Scientist: The target is an archaeal HxlR-like helix-turn-helix protein: MNNPSSCAAQDALSLVSKKWLLLALNSIAVYGTSRYNQLLERLSPISPKGLADVLKLMEDNGLIYKSRNKDSVGYAITSKGSDLDKAALPLLKWSRPFCKDEECSLAVEIDGQLSKSHISK

The starting binder is a nanobody, numbered sequentially along its chain: QVQLQESGGGLVQPGGSLRLSCAASGSIFIPDWMGWYRQVPGKERELVATISNSGKEDFADSARGRFTISRGNAKNTVYLQMNNLKPEDTAVYYCWSLTDEEGIEETWGQGTQVTVSS

Folding the sequences together gives this model.
Amino acid sequence: MNNPSSCAAQDALSLVSKKWLLLALNSIAVYGTSRYNQLLERLSPISPKGLADVLKLMEDNGLIYKSRNKDSVGYAITSKGSDLDKAALPLLKWSRPFCKDEECSLAVEIDGQLSKSHISK
Amino acid sequence: QVQLQESGGGLVQPGGSLRLSCAASGSIFIPDWMGWYRQVPGKERELVATISNSGKEDFADSARGRFTISRGNAKNTVYLQMNNLKPEDTAVYYCWSLTDEEGIEETWGQGTQVTVSS
Repeated sequence: MNNPSSCAAQDALSLVSKKWLLLALNSIAVYGTSRYNQLLERLSPISPKGLADVLKLMEDNGLIYKSRNKDSVGYAITSKGSDLDKAALPLLKWSRPFCKDEECSLAVEIDGQLSKSHISK
Repeated sequence: QVQLQESGGGLVQPGGSLRLSCAASGSIFIPDWMGWYRQVPGKERELVATISNSGKEDFADSARGRFTISRGNAKNTVYLQMNNLKPEDTAVYYCWSLTDEEGIEETWGQGTQVTVSS
């Protein structure tokens, strides 16, 4: 029987509570392999350092990796990252009504994410 | 592997100006972003201004309009011109660089004190 320790669960929940992390992950999931400056533009008003911190954290935790394929250079989502993005989608959808102006709205298309999900009702 | 050398801090009167300089060395890659953060004791380090290797700039609201940022011709040096300085600008100013060639690498300078005495 695998009961994760409270430390392991705390680490996982701490990871997803980092500012911008779920939104950055979703941006890569929706748009595919993305370069740093593309993500920076999509996730305005995130700062350059803020994005760098989130990307490193996601990479260190195996959610994304740096692809060096000539046709797809940038940050690409892993299977683990894709699983997390899908698991987080209801939370992202729930959070949309709290954004009352464009400052909370990112360029990431949540509706497009839902239309691509294989987890239908 | 990137090393940052800062200069230009000091003591000025309110309304005065200072110019901070920072040079990156120790890498063949030009940093994608360079810039300045500042820290008041007991508080977290905060953005002042950054500039990309293509010249895109990002400023904290407190710096916008009073400060300008630029990179040298070789793009391994960043300058912060600070005008109309106020006592609340007193802080340690840290040079920051980011390179994204083989993964994200950040580098910080040792910090230079800026003091604006009233």

All structures and outcomes here come from computation, not experiment.

Do the binder mutations L98I and E101K, both in CDR3, loosen its hold on the target?

Colleague: No, the predicted hold becomes firmer, making this candidate the current lead. Isoleucine packs against target Y36 as leucine did, while position 101 trades a faint contact with target R68 for one with V73. Neither shift clearly explains the gain.

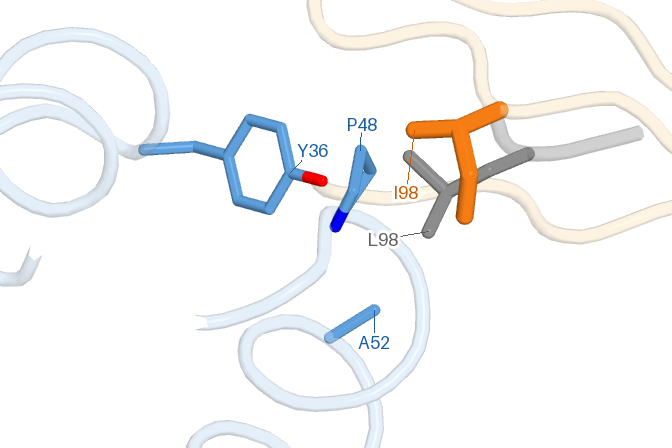
L98I beside target Y36, P48 and A52, with the old side chain gray, the new one orange and the target's residues blue. In every panel, a dashed line is a polar contact in that particular model; only those that persist from model to model count as bonds in the text.

Scientist: I'm deciding whether to order the candidate that adds I104G, also in CDR3. How should it bind compared with the current lead?

Colleague: Better, by prediction, so the mutation joins the lead. Packing against target Y36 and Y75 dwindles, but binder D100 gains a salt bridge with target R35 and packs on N37, while binder G103 forms a backbone hydrogen bond to Y75. Removing the side chain probably lets the loop settle closer.

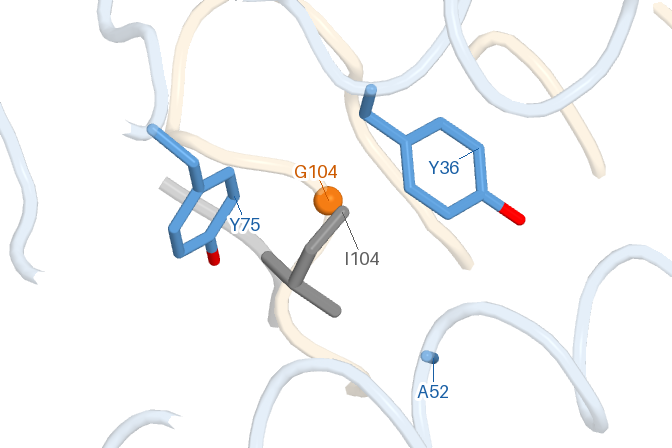
I104G beside target Y36, A52 and Y75.

Scientist: True or false: D32G in CDR1, together with G103S, strengthens binding.

Colleague: False; predicted binding is far weaker, with no reliable pose. In the lead, D32 hydrogen-bonds to target N37 and G103 to Y75. Losing the aspartate or restricting the loop could be responsible.

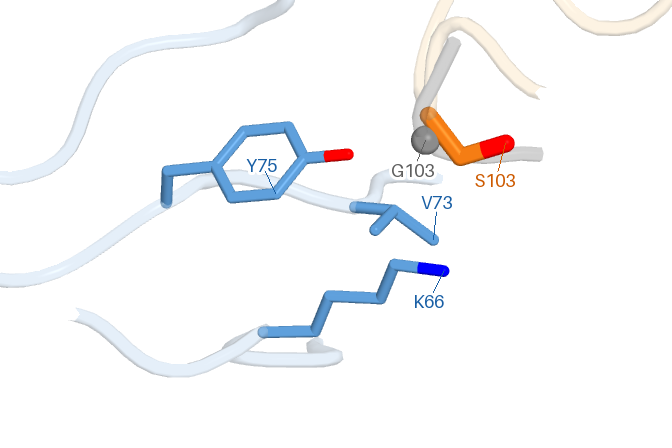
G103S beside target K66, V73 and Y75.

Scientist: Classify D100W with E106Y, both in CDR3: enhancing, neutral or detrimental?

Colleague: Strongly detrimental in the prediction, which finds no convincing placement. The aromatic rings replace two acids that formed salt bridges, D100 with target R35 and E106 with target K49.

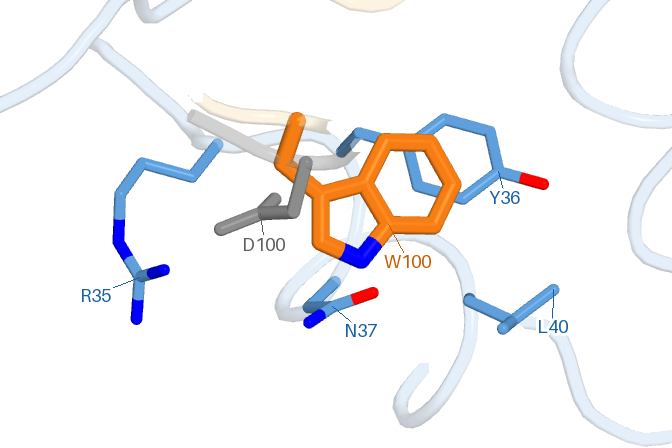
D100W overlaid on the earlier pose, near target R35, Y36, N37 and L40.

Scientist: Is D100W alone a gain-of-affinity mutation?

Colleague: No, it sharply reduces predicted affinity and leaves the pose uncertain. Besides pairing with target R35, D100 hydrogen-bonds to the Y36 backbone and packs on Y36 and N37. Bulky, uncharged tryptophan probably cannot reproduce that arrangement.

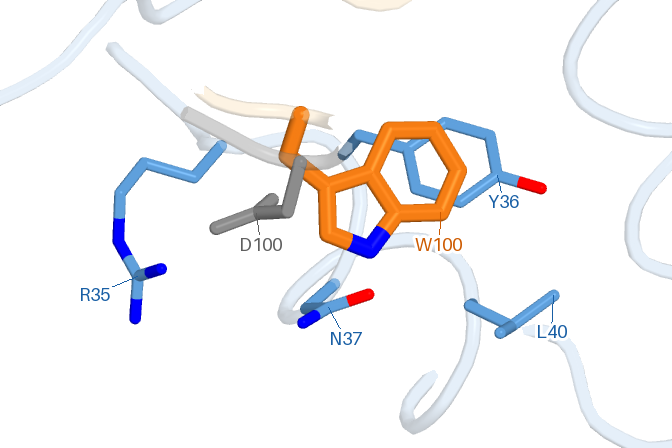
D100W alone, overlaid on the earlier pose near target R35, Y36, N37 and L40.

Scientist: Do I98K and E105Y in CDR3 weaken the hold?

Colleague: Yes, the modelled hold is greatly reduced, and no dependable pose emerges. I98 packed on target Y36, whereas E105 only grazed K66. Putting a charge into a hydrophobic contact is a plausible cause, though untested alone.

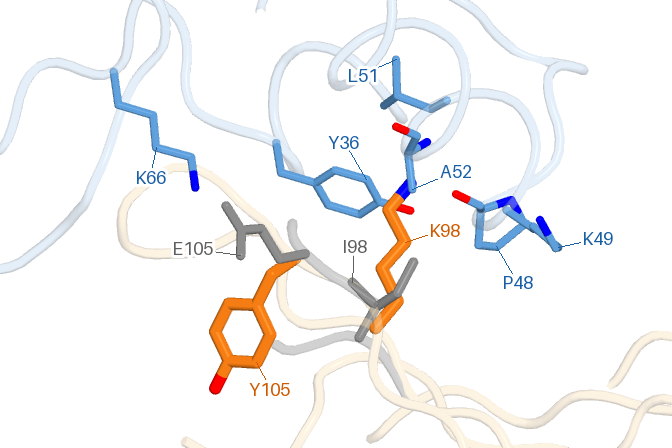
I98K and E105Y overlaid on the earlier pose, near target Y36, P48, K49 and K66.

Scientist: Suppose I order D100L with E102Q in CDR3. Should I expect better or worse binding?

Colleague: Much worse is expected, with the placement unresolved. E102 only brushed target K66 and V73, so the likelier cause is leucine's inability to make D100's polar contacts.

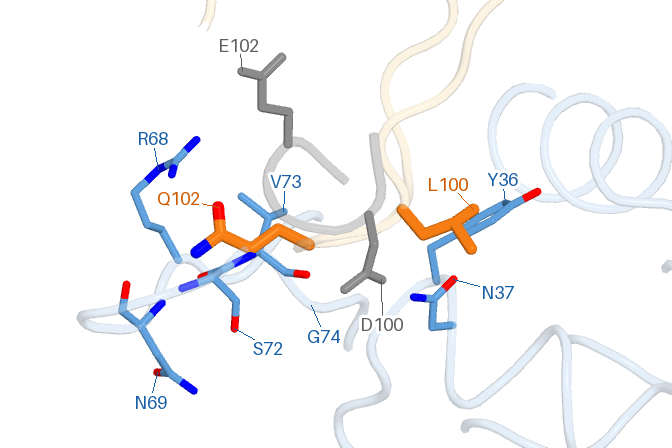
D100L and E102Q overlaid on the earlier pose, near target Y36, N37, R68 and V73.

Scientist: True or false: K101D with E102F improves binding.

Colleague: False; computed binding gets far weaker. Position 101 exchanges slight contacts with target D71 and V73 for a salt bridge with R35, and F102 just skims K66 and R68. These contacts don't account for the drop.

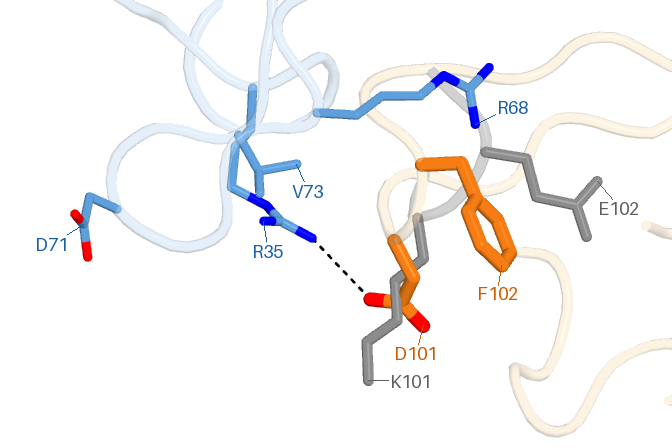
K101D and E102F beside target R35, R68, D71 and V73.

Scientist: How would you classify D32E with I98T?

Colleague: As strongly detrimental by prediction, with no trustworthy pose. The longer glutamate may misplace the hydrogen bond to target N37, and threonine offers target Y36 less hydrophobic surface.

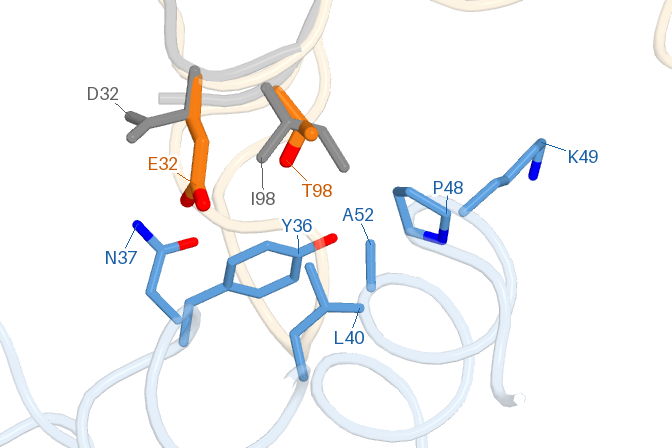
D32E and I98T overlaid on the earlier pose, near target Y36, N37, L40 and P48.

Scientist: Does D100S with E106D gain affinity?

Colleague: No, predicted affinity falls steeply and the binder has no clear placement. Serine cannot form the salt bridge with target R35, and the shorter acid at 106 might not reach target K49.

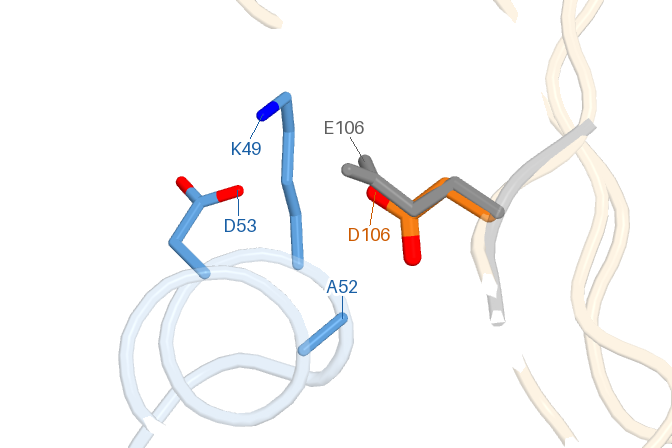
E106D overlaid on the earlier pose, near target K49, A52 and D53.

Scientist: Do G104L and E105Q reduce the hold?

Colleague: Yes, the predicted hold is reduced. Leucine packs on target Y36 and A52, which glycine hardly reached, and position 105 loses its faint contact with K66. The binder also gives up the D100 and G103 contacts gained with I104G, suggesting that bulk at 104 displaces the loop.

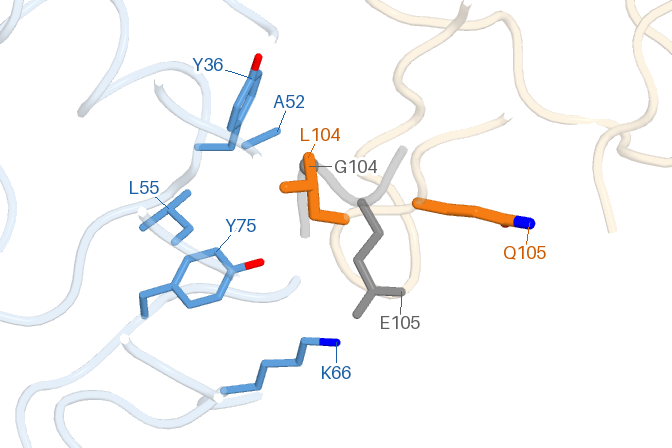
G104L and E105Q beside target Y36, A52, K66 and Y75.

Scientist: Would D100N with E102I bind better or worse than the current lead?

Colleague: Far worse in the model, which cannot place it reliably. Asparagine keeps aspartate's shape without the charge that pairs with target R35. That may matter, though replacing E102, lightly touching K66 and V73, could contribute.

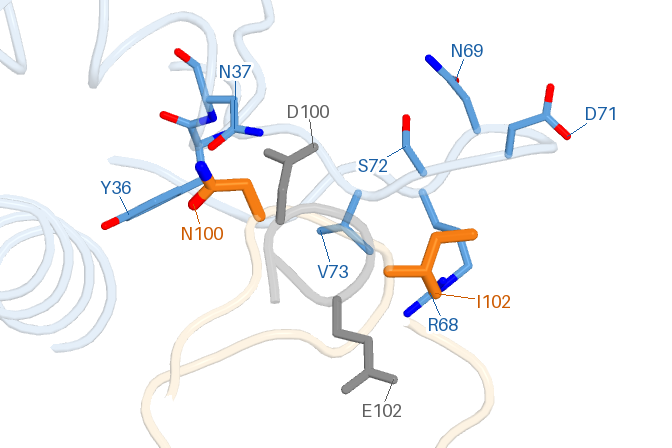
D100N and E102I overlaid on the earlier pose, near target Y36, N37, R68 and V73.

Scientist: True or false: G103E with E106W strengthens binding.

Colleague: False; predicted binding is much weaker, with no credible pose. The pair adds a charge where the loop meets target Y75 and puts a large ring where E106 contacted K49 and A52. Either could be disruptive.

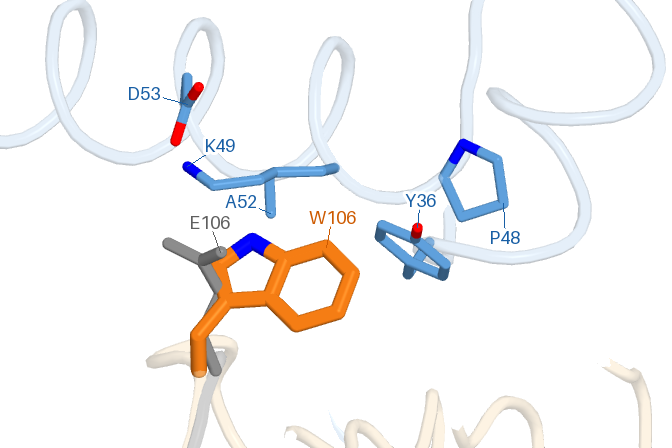
E106W overlaid on the earlier pose, near target K49, A52 and D53.

Scientist: Is D32N enhancing, neutral or detrimental?

Colleague: Detrimental, as computed. The hydrogen bond to target N37 fades to a glancing contact, perhaps because an amide accepts hydrogen bonds less strongly than a carboxylate. New packing of binder I98 on target P48 doesn't compensate.

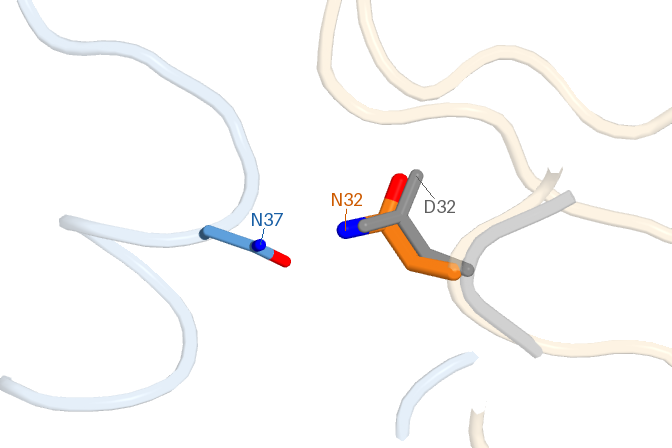
D32N beside target N37.

Scientist: Is K101T a gain-of-affinity mutation?

Colleague: No, predicted affinity is about the same, so the lead keeps lysine. Both side chains merely brush the target near D71 and V73, suggesting little depends on them in this pose. Binder I98 again picks up target P48.

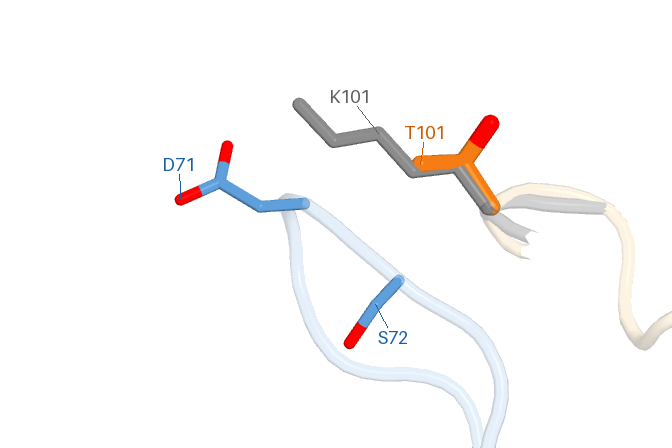
K101T beside target D71 and S72.

Scientist: Does G103K loosen the hold?

Colleague: Yes, the predicted hold is far weaker and the pose unreliable. Glycine bonded to target Y75 through its backbone. A charged side chain may sit poorly there, particularly a positive one near target R68.

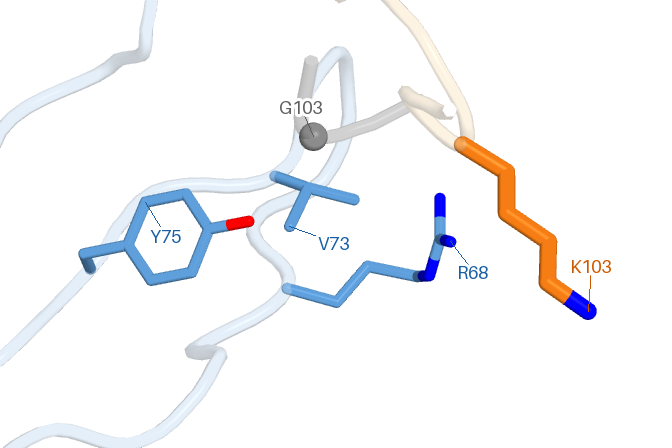
G103K overlaid on the earlier pose, near target R68, V73 and Y75.

Scientist: And D100T with G104Y: better or worse?

Colleague: Predicted binding is much worse, without a well-defined pose. Threonine removes the charge facing target R35, while tyrosine restores bulk beside target Y36 and A52. Both resemble earlier unfavorable changes.

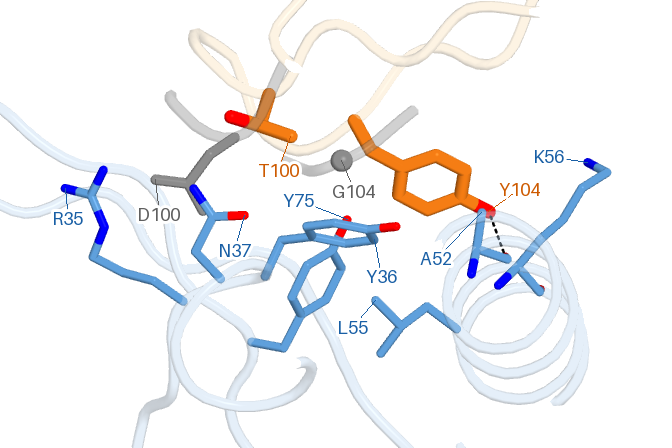
D100T and G104Y beside target R35, Y36, A52 and Y75.

Scientist: True or false: G103F with E106Q strengthens binding.

Colleague: True; predicted binding improves, and this candidate becomes the lead. F103 keeps the backbone hydrogen bond to target Y75 and packs across K66, R68, V73, G74 and Y75, a strand-and-loop surface that plausibly suits a flat ring. Q106 gives up the salt bridge with target K49 but hydrogen-bonds to D53, which glutamate may have repelled.

The contacts reorganize as well. Binder K101 forms backbone hydrogen bonds with target Y36 and N37, while D32 loses its bond to N37 and D100 its bonds to R35 and Y36. The credit can't be assigned to either mutation alone.

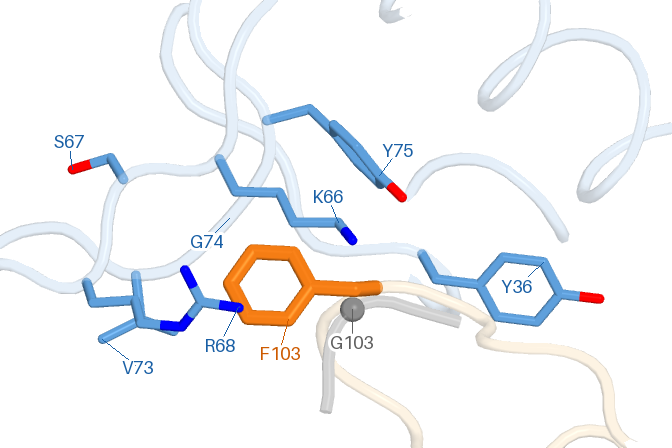
G103F beside target K66, R68, V73, G74 and Y75.

Scientist: Classify F103L on that lead.

Colleague: Detrimental, by prediction. Leucine retains the backbone bond to target Y75 and packing on K66, G74 and Y75, but loses R68 and V73. The ring's broader coverage seems to matter.

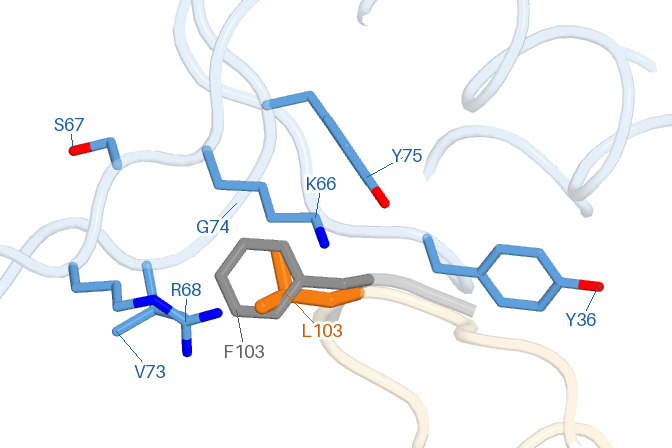
F103L beside target K66, R68, V73, G74 and Y75.

Scientist: Which design is best overall?

Colleague: The one carrying L98I, E101K, G103F, I104G and E106Q. It has a confidently modelled interface and is predicted to bind far better than the start: QVQLQESGGGLVQPGGSLRLSCAASGSIFIPDWMGWYRQVPGKERELVATISNSGKEDFADSARGRFTISRGNAKNTVYLQMNNLKPEDTAVYYCWSITDKEFGEQTWGQGTQVTVSS

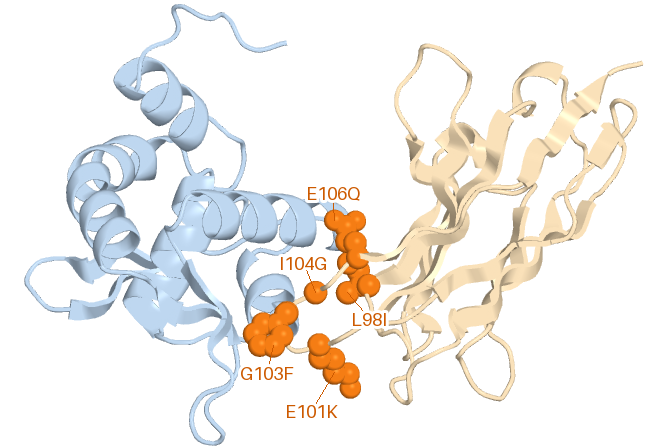
The final complex, with the target pale blue, the binder pale orange and side chains that differ from the start as orange spheres.

Scientist: So what does this target want from a binder?

Colleague: The predictions favor hydrophobic packing on its helices. Binder W33 covers target L40 and P48, I98 covers Y36 and P48, and binder W96, Y37 and W108 gather around target K49. Of these, only position 98 was varied.

In CDR3, they favor phenylalanine at 103, glycine at 104 and, alongside that phenylalanine, neutral glutamine at 106 facing target D53. Binder acids E102 and E105 pair with target R35 and K66, while the backbone at 101 to 103 bonds to target Y36, N37 and Y75.

They argue against bulk at 104, charge at 103 and polar residues at 98, although much of that evidence comes from paired mutations. They also favor keeping D32 and D100. Every candidate replacing either fared worse, but all were tested before the contacts reorganized, so their importance in the final design is less certain.